Designing a nanobody against glycine cleavage system protein H

The target was glycine cleavage system protein H from Nitrososphaerota, possibly a single domain of it. Its site was made mostly of strands and loops, with exposed hydrophobic side chains lying among charged ones.

Target sequence: MEVVWKMAAVSALVGKLFTSKASHGMWVRFEQGDDVSEILARVGLLKEAAESVGTIEFVRVLPKGRLVTRGHPFGSVEHGMRVMLLRSPVSGWIVEVNERLRGRPELINEDPYGEGWIAVLRPINYEEDARYFGEVAK

Starting nanobody: QVQLVEYGGGSVQAGGYLRLSCVASGSTSSIAWTGWYRQAPGKERELVASIFYDGYTDYADSVKGRFTISRDNAKNTVYLQMNSLKPEDTAVYYCAALTWERLIYPYWGQGTQVTVSS

The predicted pose of the binder on its target:
């Protein structure tokens, strides 16, 4: 019974784009992982946030395997003298980092919701994280 | 609000060492990230080393193995230990800090000159 309700709640989140009160300027999209019960959180910068920094010249992200607390920095983006901390919408483990940003950090500006994604996290408690979410009107 | 002051710059011969200090005052508990930048004449500013709130450090390739960033929370100070200095390390070194409540404009120190002669 609980597993069925949990799987139904996961299905309702997958594919939707959210913002979080805990993470200024970032979007999060839940995705189904390799296991049917696994949920992953893809994160990146909102278009408006990326524009406020400028054309991104450098991106730094904590390595795979690090645990990040919701609202805490897990990386940064940089343009000139401007440096924006990337604060996580979820508490979870970093499982992937977008390696294309090493050579093309401006993808964050050019395709913020697609190829400009920054990291994928495995949430510890996505239901708790979701309490901070709002939907992106885009 | 946070104020940053750099100390420890000076002149040394190639192969020498220096330790820079970045002393923070004000709302220091809100600092989530501190970075050391440098800018040589005619060159773009570059991030040399940084330290996150949780102690994670990162370095530019040009200084890995020679420079070490560290933090003493009791003194509100972030250090840059610079060993095996080379003439190409000559620059003005700046510290910068980001706080939890301030998104894209770090607080900057005034800078300290490091000169490495051969």
């Amino acid at each position: 019974m609980e597993v069925v309700w949990k799987m139904a709640a996961v299905s309702a989140l997958v594919g939707k784009l959210f913002t979080s009160k805990a993470s200024h300027g970032m979007w999060v999209r839940f995705e189904q992982g390799d296991d049917v019960s696994e949920i992953l959180a893809r994160v990146g910068l909102l278009k408006e946030a990326a524009e406020s920094v400028g054309t991104i010249e450098f991106v730094r992200v904590l390595p795979k395997g690090r645990l990040v607390t919701r609202g805490h920095p897990f990386g940064s983006v940089e343009h000139g003298m401007r440096v924006m901390l990337l604060r996580s919408p979820v508490s979870g483990w970093i499982v992937e980092v977008n390696e294309r940003l090493r050579g093309r950090p401006e993808l964050i500006n050019e395709d913020p919701y697609g190829e400009g994604w920054i990291a994928v996290l495995r949430p510890i408690n996505y239901e708790e994280d979701a309490r901070y979410f709002g939907e992106v009107a885009k | 609000q946070v104020q940053l002051v750099e100390y420890g710059g000076g002149s040394v011969q190639a192969g020498g060492y220096l330790r820079l200090s970045c002393v923070a005052s004000g709302s220091t508990s809100s600092i989530a990230w501190t970075g050391w930048y440098r800018q040589a004449p005619g060159k773009e500013r570059e991030l040399v080393a940084s330290i996150f709130y949780d102690g994670y450090t990162d370095y530019a390739d040009s200084v890995k193995g020679r420079f070490t960033i560290s933090r003493d929370n009791a003194k509100n100070t972030v250090y840059l230990q610079m060993n095996s200095l080379k003439p190409e390390d000559t620059a003005v070194y700046y510290c910068a800090a980001l706080t939890w409540e301030r998104l894209i404009y770090p607080y900057w120190g005034q800078g300290t000159q490091v000169t490495v002669s051969s």

Residues are numbered sequentially along each chain, not by an antibody scheme. All structures and binding changes here were computed, not measured.

At the start, the nanobody's CDR3 lay along the target strand from R82 to R87, CDR2 covered target L62, R66, H72 and P73, and framework Y37 and R45 bonded to target E78. Each variant was compared with the parent sequence, the best design up to that point.

The first variant, W33V+E101Q+I104V, was predicted to bind more weakly. In the parent, W33 of CDR1 rested on target L85, while I104 of CDR3 touched target S52, V53, R82 and M84 and shared a backbone hydrogen bond with V83. E101 had no steady partner. The variant could not be placed reliably, but shrinking two hydrophobic side chains may have cost packing.

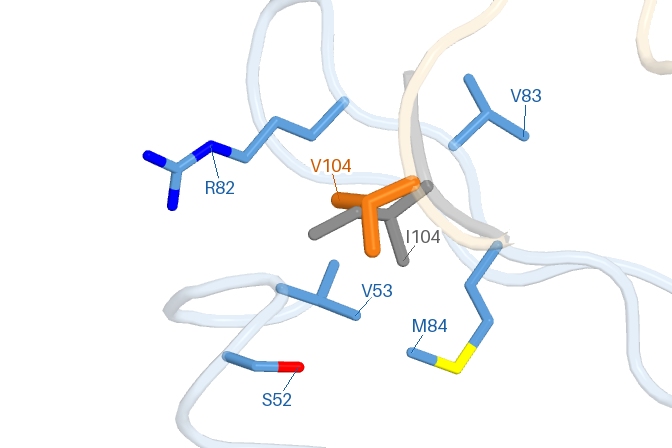
I104V beside target S52, V53 and R82 to M84, with the old side chain gray, the new one orange and the target blue. In every panel, a dashed line is a polar contact in that particular model; the text counts only contacts that most of the models share.

F52G+D54N, in CDR2, was predicted to destabilize the complex greatly. F52 had lain against target P73, whereas D54 made no lasting contact. The new pose was uncertain, though glycine would leave no side chain to cover the proline.

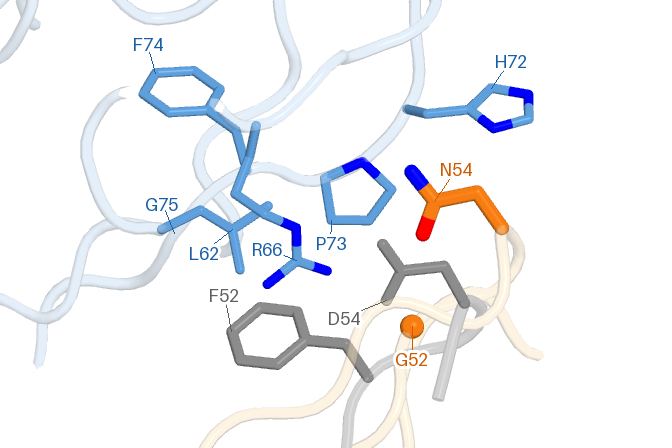
F52G and D54N near target L62, R66 and H72 to G75.

With L98I, the nanobody was predicted to bind worse. L98 in CDR3 had sat on target V83 and L85. No dependable pose emerged, but isoleucine is the same size and branches nearer the backbone, which suggests that shape mattered here.

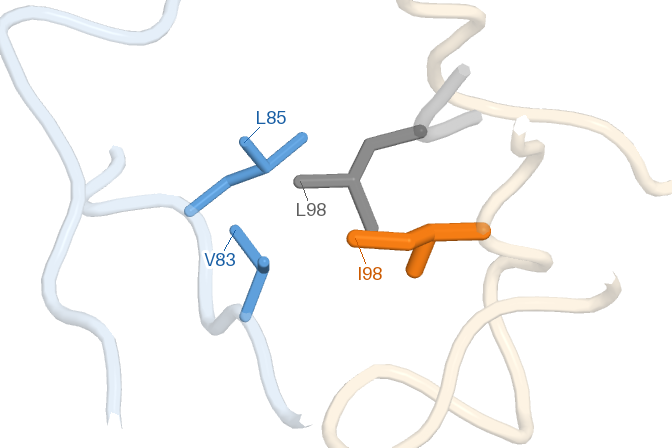
L98I next to target V83 and L85.

R102E+Y105D+P106V was predicted to weaken binding. In CDR3, R102 had no regular partner, Y105 both packed and hydrogen-bonded against target R82, and P106 touched target V83. Aspartate might pair with arginine, but it lacks a ring's broad surface. With three edits and no clear pose, the cause stayed open.

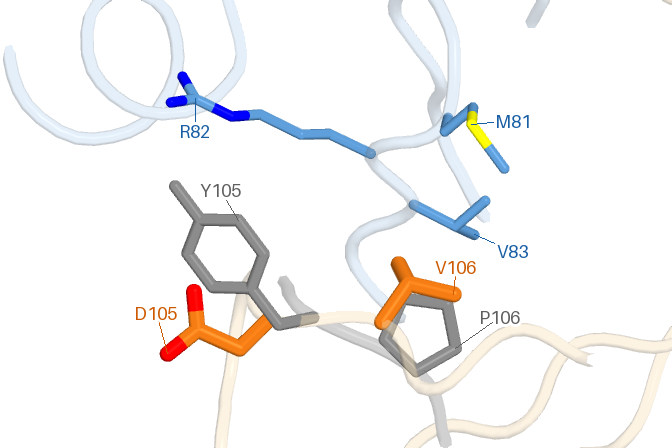
Y105D and P106V alongside target M81, R82 and V83.

I104L was predicted to bind more weakly. The parent's isoleucine nestled among target S52, V53, R82 and M84, and the leucine variant had no convincing placement. Branching close to the backbone favors an extended chain, so isoleucine may have supported the backbone pairing with target V83.

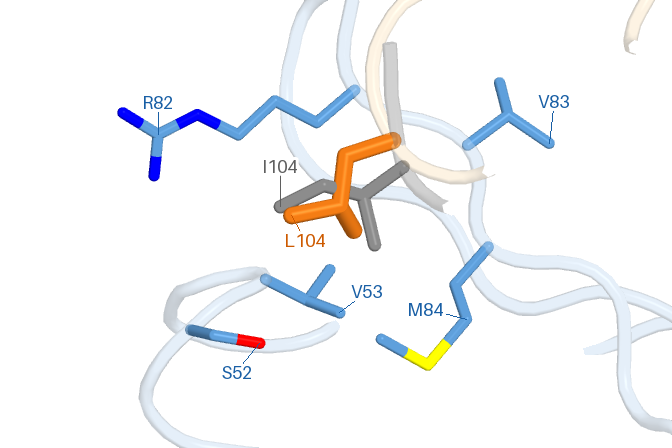
I104L among target S52, V53 and R82 to M84.

F52L+D54V left predicted binding about the same. L52 reached target L62 and F74 as well as P73, and V54 grazed target L62 and R66. Elsewhere, binder W33 gained target V83, and binder D58 formed a salt bridge with target R60. An aliphatic side chain could apparently serve at 52, though the extra contacts brought no net gain. The parent stayed.

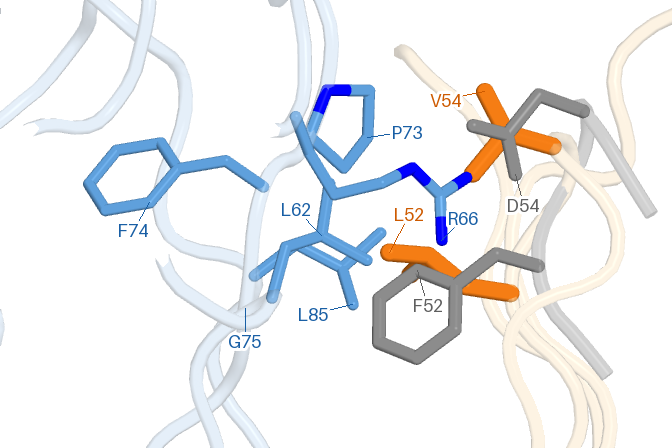
F52L and D54V with target L62, R66, P73 to G75 and L85.

I104T+Y105F+P106A was predicted to destabilize the complex. These edits shrank the residue lying against target S52, V53 and M84, removed the hydroxyl near target R82, and replaced the rigid proline on target V83. The pose was too uncertain to show which mattered.

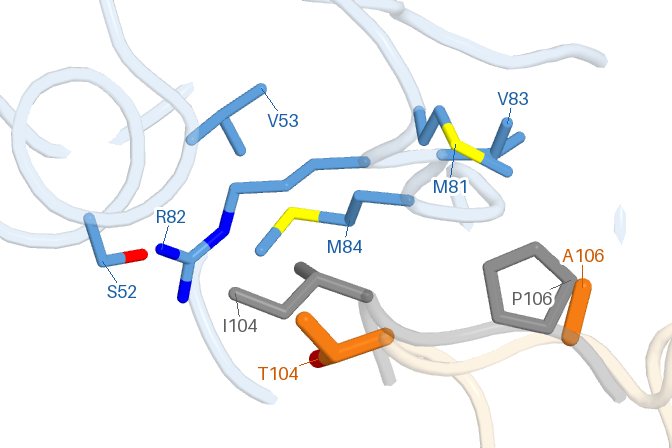
I104T and P106A near target S52, V53 and M81 to M84.

F52G alone was predicted to bind far worse. Although its pose was unresolved, this showed that the glycine could account for the earlier large loss without D54N. Removing the cover over target P73, or loosening CDR2, was the likely reason.

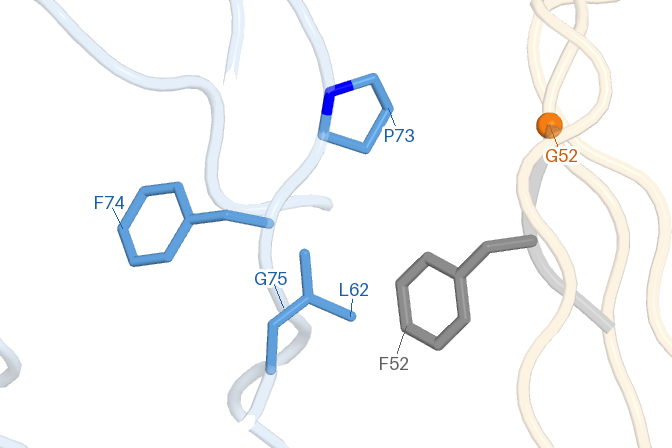
F52G facing target L62, P73, F74 and G75.

For A32N+D54H, predicted binding was weaker. Neither A32 in CDR1 nor D54 in CDR2 had held a steady contact, and the variant lacked a trustworthy pose, so the contacts offered no explanation.

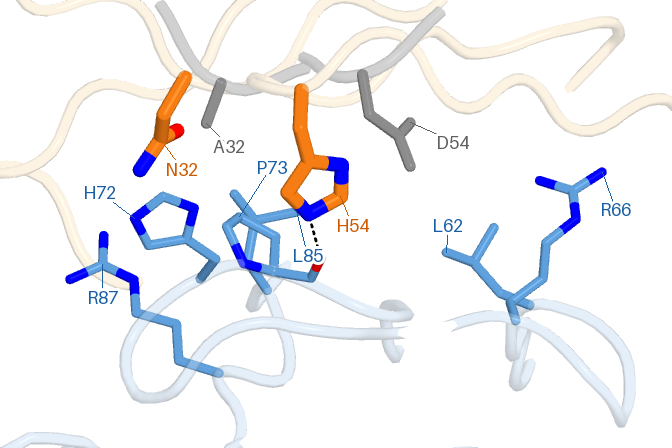
A32N and D54H with target L62, R66, H72, P73, L85 and R87.

F52Y+L103T was predicted to bind more tightly and became the parent sequence. Y52 kept target P73 and added L62 and G75. In CDR3, L103 had leaned on target H24, whereas T103 only brushed target V83, M84 and L85. Broader coverage by the tyrosine may have helped, but neither edit was tested alone.

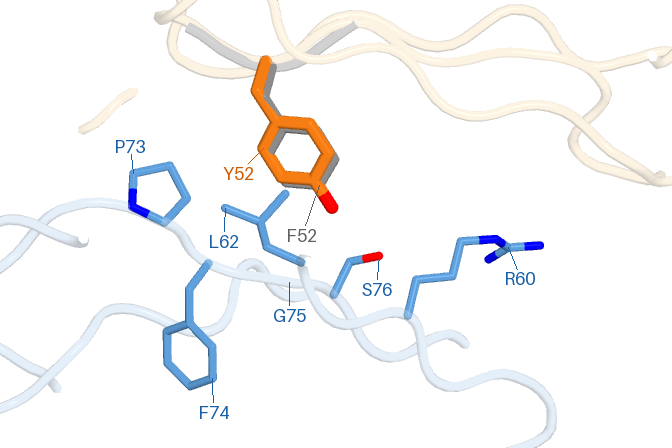
F52Y against target R60, L62 and P73 to S76.

On this parent, P106A was predicted to destabilize the complex severely. Alanine still touched target V83, binder W100 gained contact with target R87, and binder W108 gained a hydrogen bond to the backbone of target M81. These contacts did not explain the loss. Proline's rigidity may have mattered in this version of the loop.

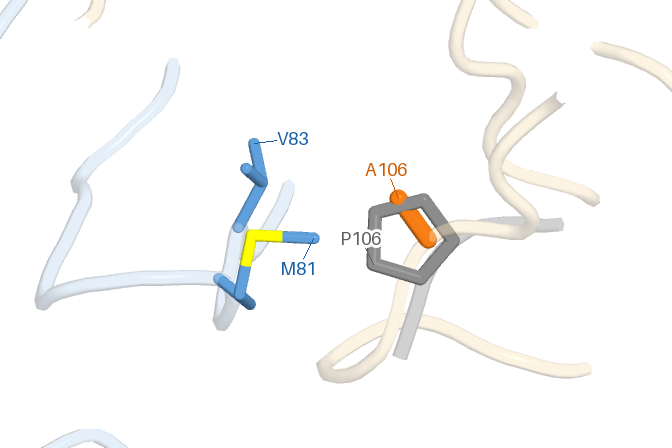
P106A beside target M81 and V83.

Y53F+L98Y was predicted to bind much more weakly. Y53 in CDR2 had packed on target H72 and P73 and hydrogen-bonded to H72, which phenylalanine's side chain cannot do. The other edit put a bulky ring where leucine had fitted target V83 and L85. Without a reliable pose, either could have been responsible.

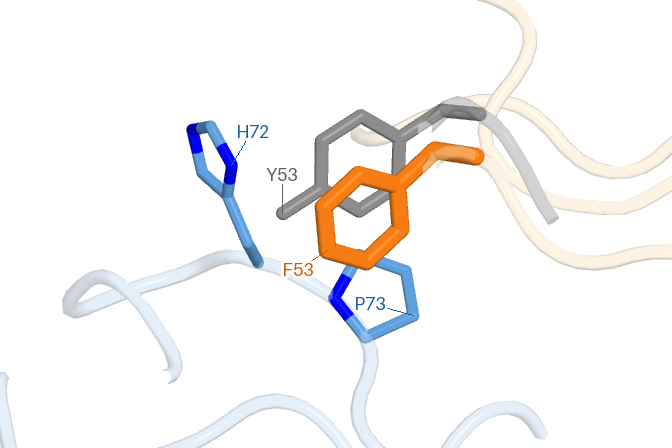
Y53F next to target H72 and P73.

S29F was predicted to stabilize the complex and was carried forward. Neither serine nor phenylalanine at this CDR1 position touched the target consistently, so any benefit was presumably indirect, perhaps through loop shape.

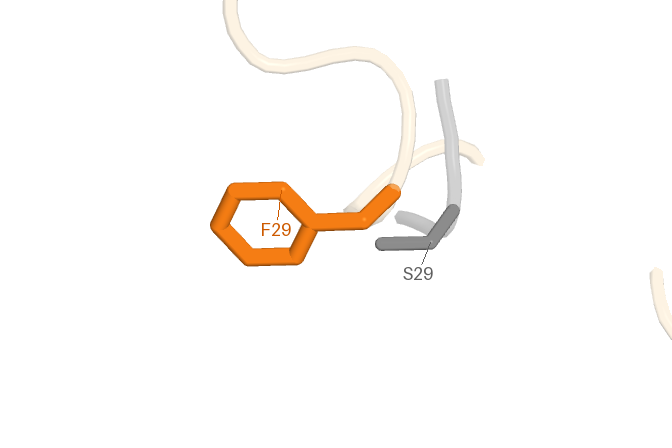
S29F, with no target residue close enough to be drawn.

Y105F made little difference to predicted binding and was not kept. In this parent, Y105 packed on target R82 without the starting hydrogen bond, and phenylalanine did the same. The hydroxyl seemed dispensable.

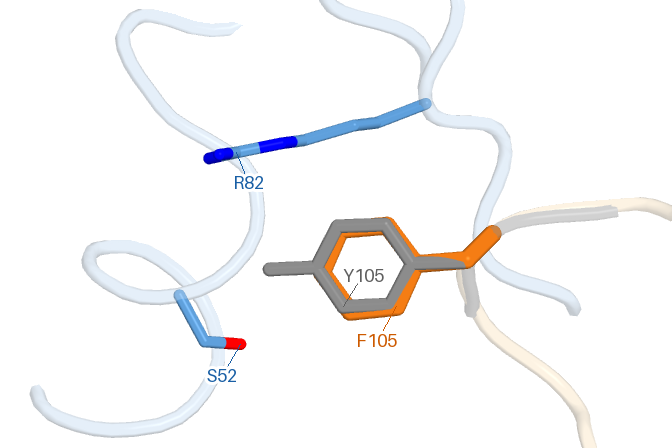
Y105F near target S52 and R82.

The Y56V variant was predicted to bind worse. Y56 in CDR2 had spanned target L62 and R66, but valine reached only L62, although binder W100 picked up target R87. Aromatic rings pack well against arginine, and valine was probably too short to substitute.

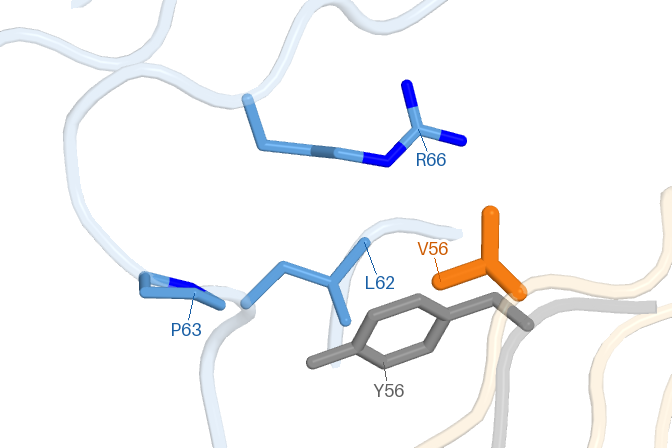
Y56V with target L62, P63 and R66.

L98Y by itself was predicted to weaken binding sharply, so it needed no help from Y53F to cause a large loss. No clear pose was found. Taken with L98I, this suggested that the space over target V83 and L85 suited leucine's particular shape and size.

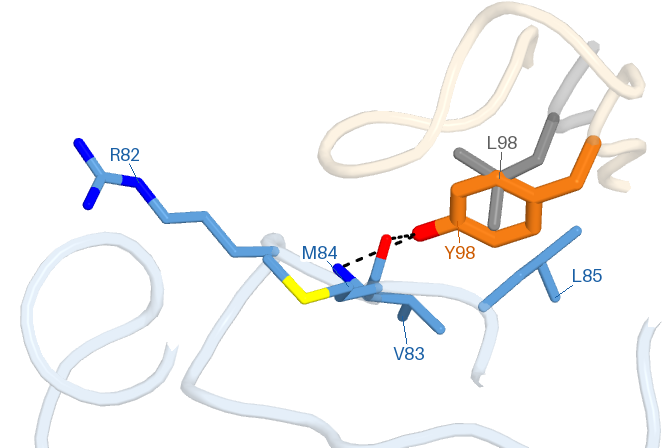
L98Y beside target R82 to L85.

I104T+Y105F+P106A, now made on a parent carrying S29F, F52Y and L103T, was predicted to bind better and was adopted. Where I104 had packed on target S52, V83 and M84, T104 only skimmed the last two. F105 extended from target R82 onto S52, V53 and M84, the patch that I104 had covered at the start. A106 gave up target R82 but kept V83 and formed a backbone hydrogen bond with it, and binder L98 gained target M84.

The loop appeared to have shifted along the target strand. Unlike proline, alanine has a backbone NH to donate, which may have suited the new arrangement. Yet P106A alone had been very unfavorable, Y105F alone neutral, and the same trio unfavorable on the starting sequence. The gain therefore seemed to depend on both the combination and its background.

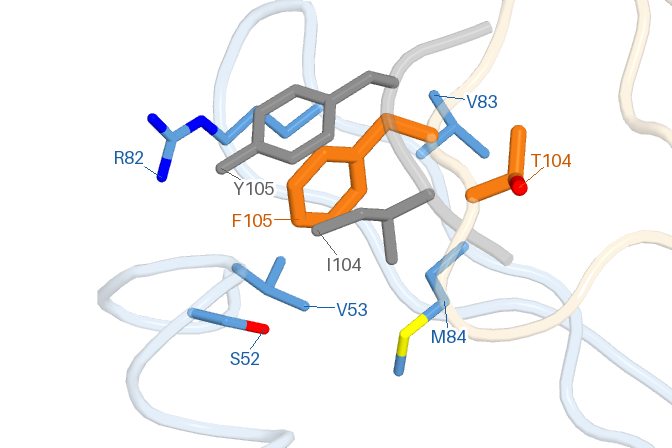
I104T and Y105F against target S52, V53 and R82 to M84.

R102P was predicted to tighten binding and was kept. R102 had come to pack and hydrogen-bond against target H24, and proline retained only the packing. Stiffening CDR3 may have outweighed the lost bond.

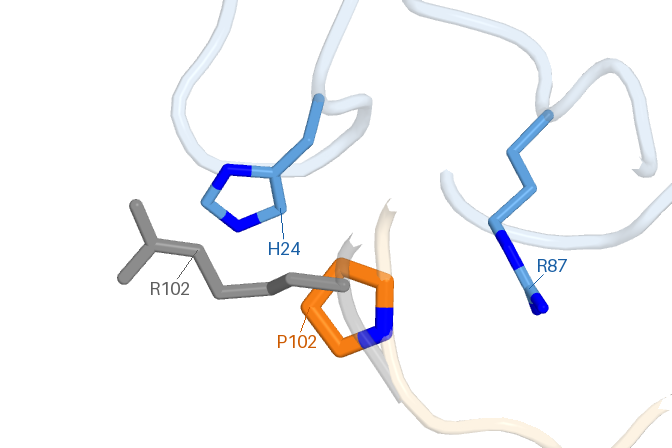
R102P with target H24 and R87.

The best design was this last variant, S29F+F52Y+R102P+L103T+I104T+Y105F+P106A relative to the start. It was predicted to bind far more tightly than the starting nanobody, with a confidently modelled interface.

Final nanobody: QVQLVEYGGGSVQAGGYLRLSCVASGSTFSIAWTGWYRQAPGKERELVASIYYDGYTDYADSVKGRFTISRDNAKNTVYLQMNSLKPEDTAVYYCAALTWEPTTFAYWGQGTQVTVSS

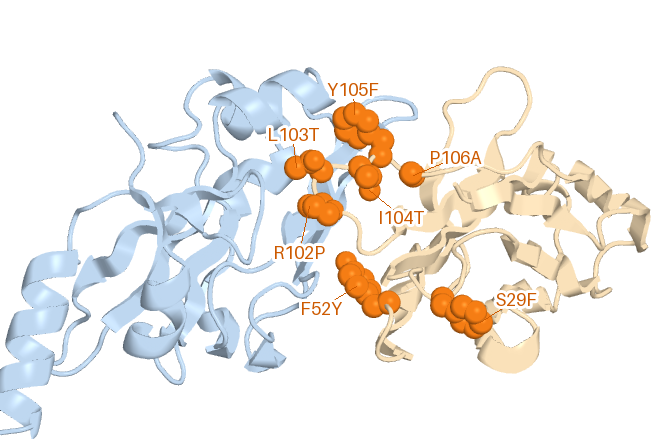
The final complex, with the target pale blue, the binder pale orange and the side chains changed from the start as orange spheres.

The predictions favored a binder that covered two largely hydrophobic areas. Along target R82 to L85, they favored leucine at binder 98, a ring at 105 reaching target S52 and V53, and backbone pairing with target V83. Small residues at 104 and 106 were favorable only together with F105 in the later background. Around target L62 and P73, they favored a substantial side chain at binder 52, tyrosine in the best design, and a ring at 56 long enough to reach target R66. Proline at 102, beside target H24, and phenylalanine at 29, with no steady contact, also improved predicted binding.

The final model's polar links included binder Y37 to target E78, Y53 to H72 and D54 to R66, though none was tested alone. The predictions argued against glycine at 52, isoleucine or tyrosine at 98, valine at 56, and isolated swaps such as I104L or P106A in a loop whose residues appeared to work together.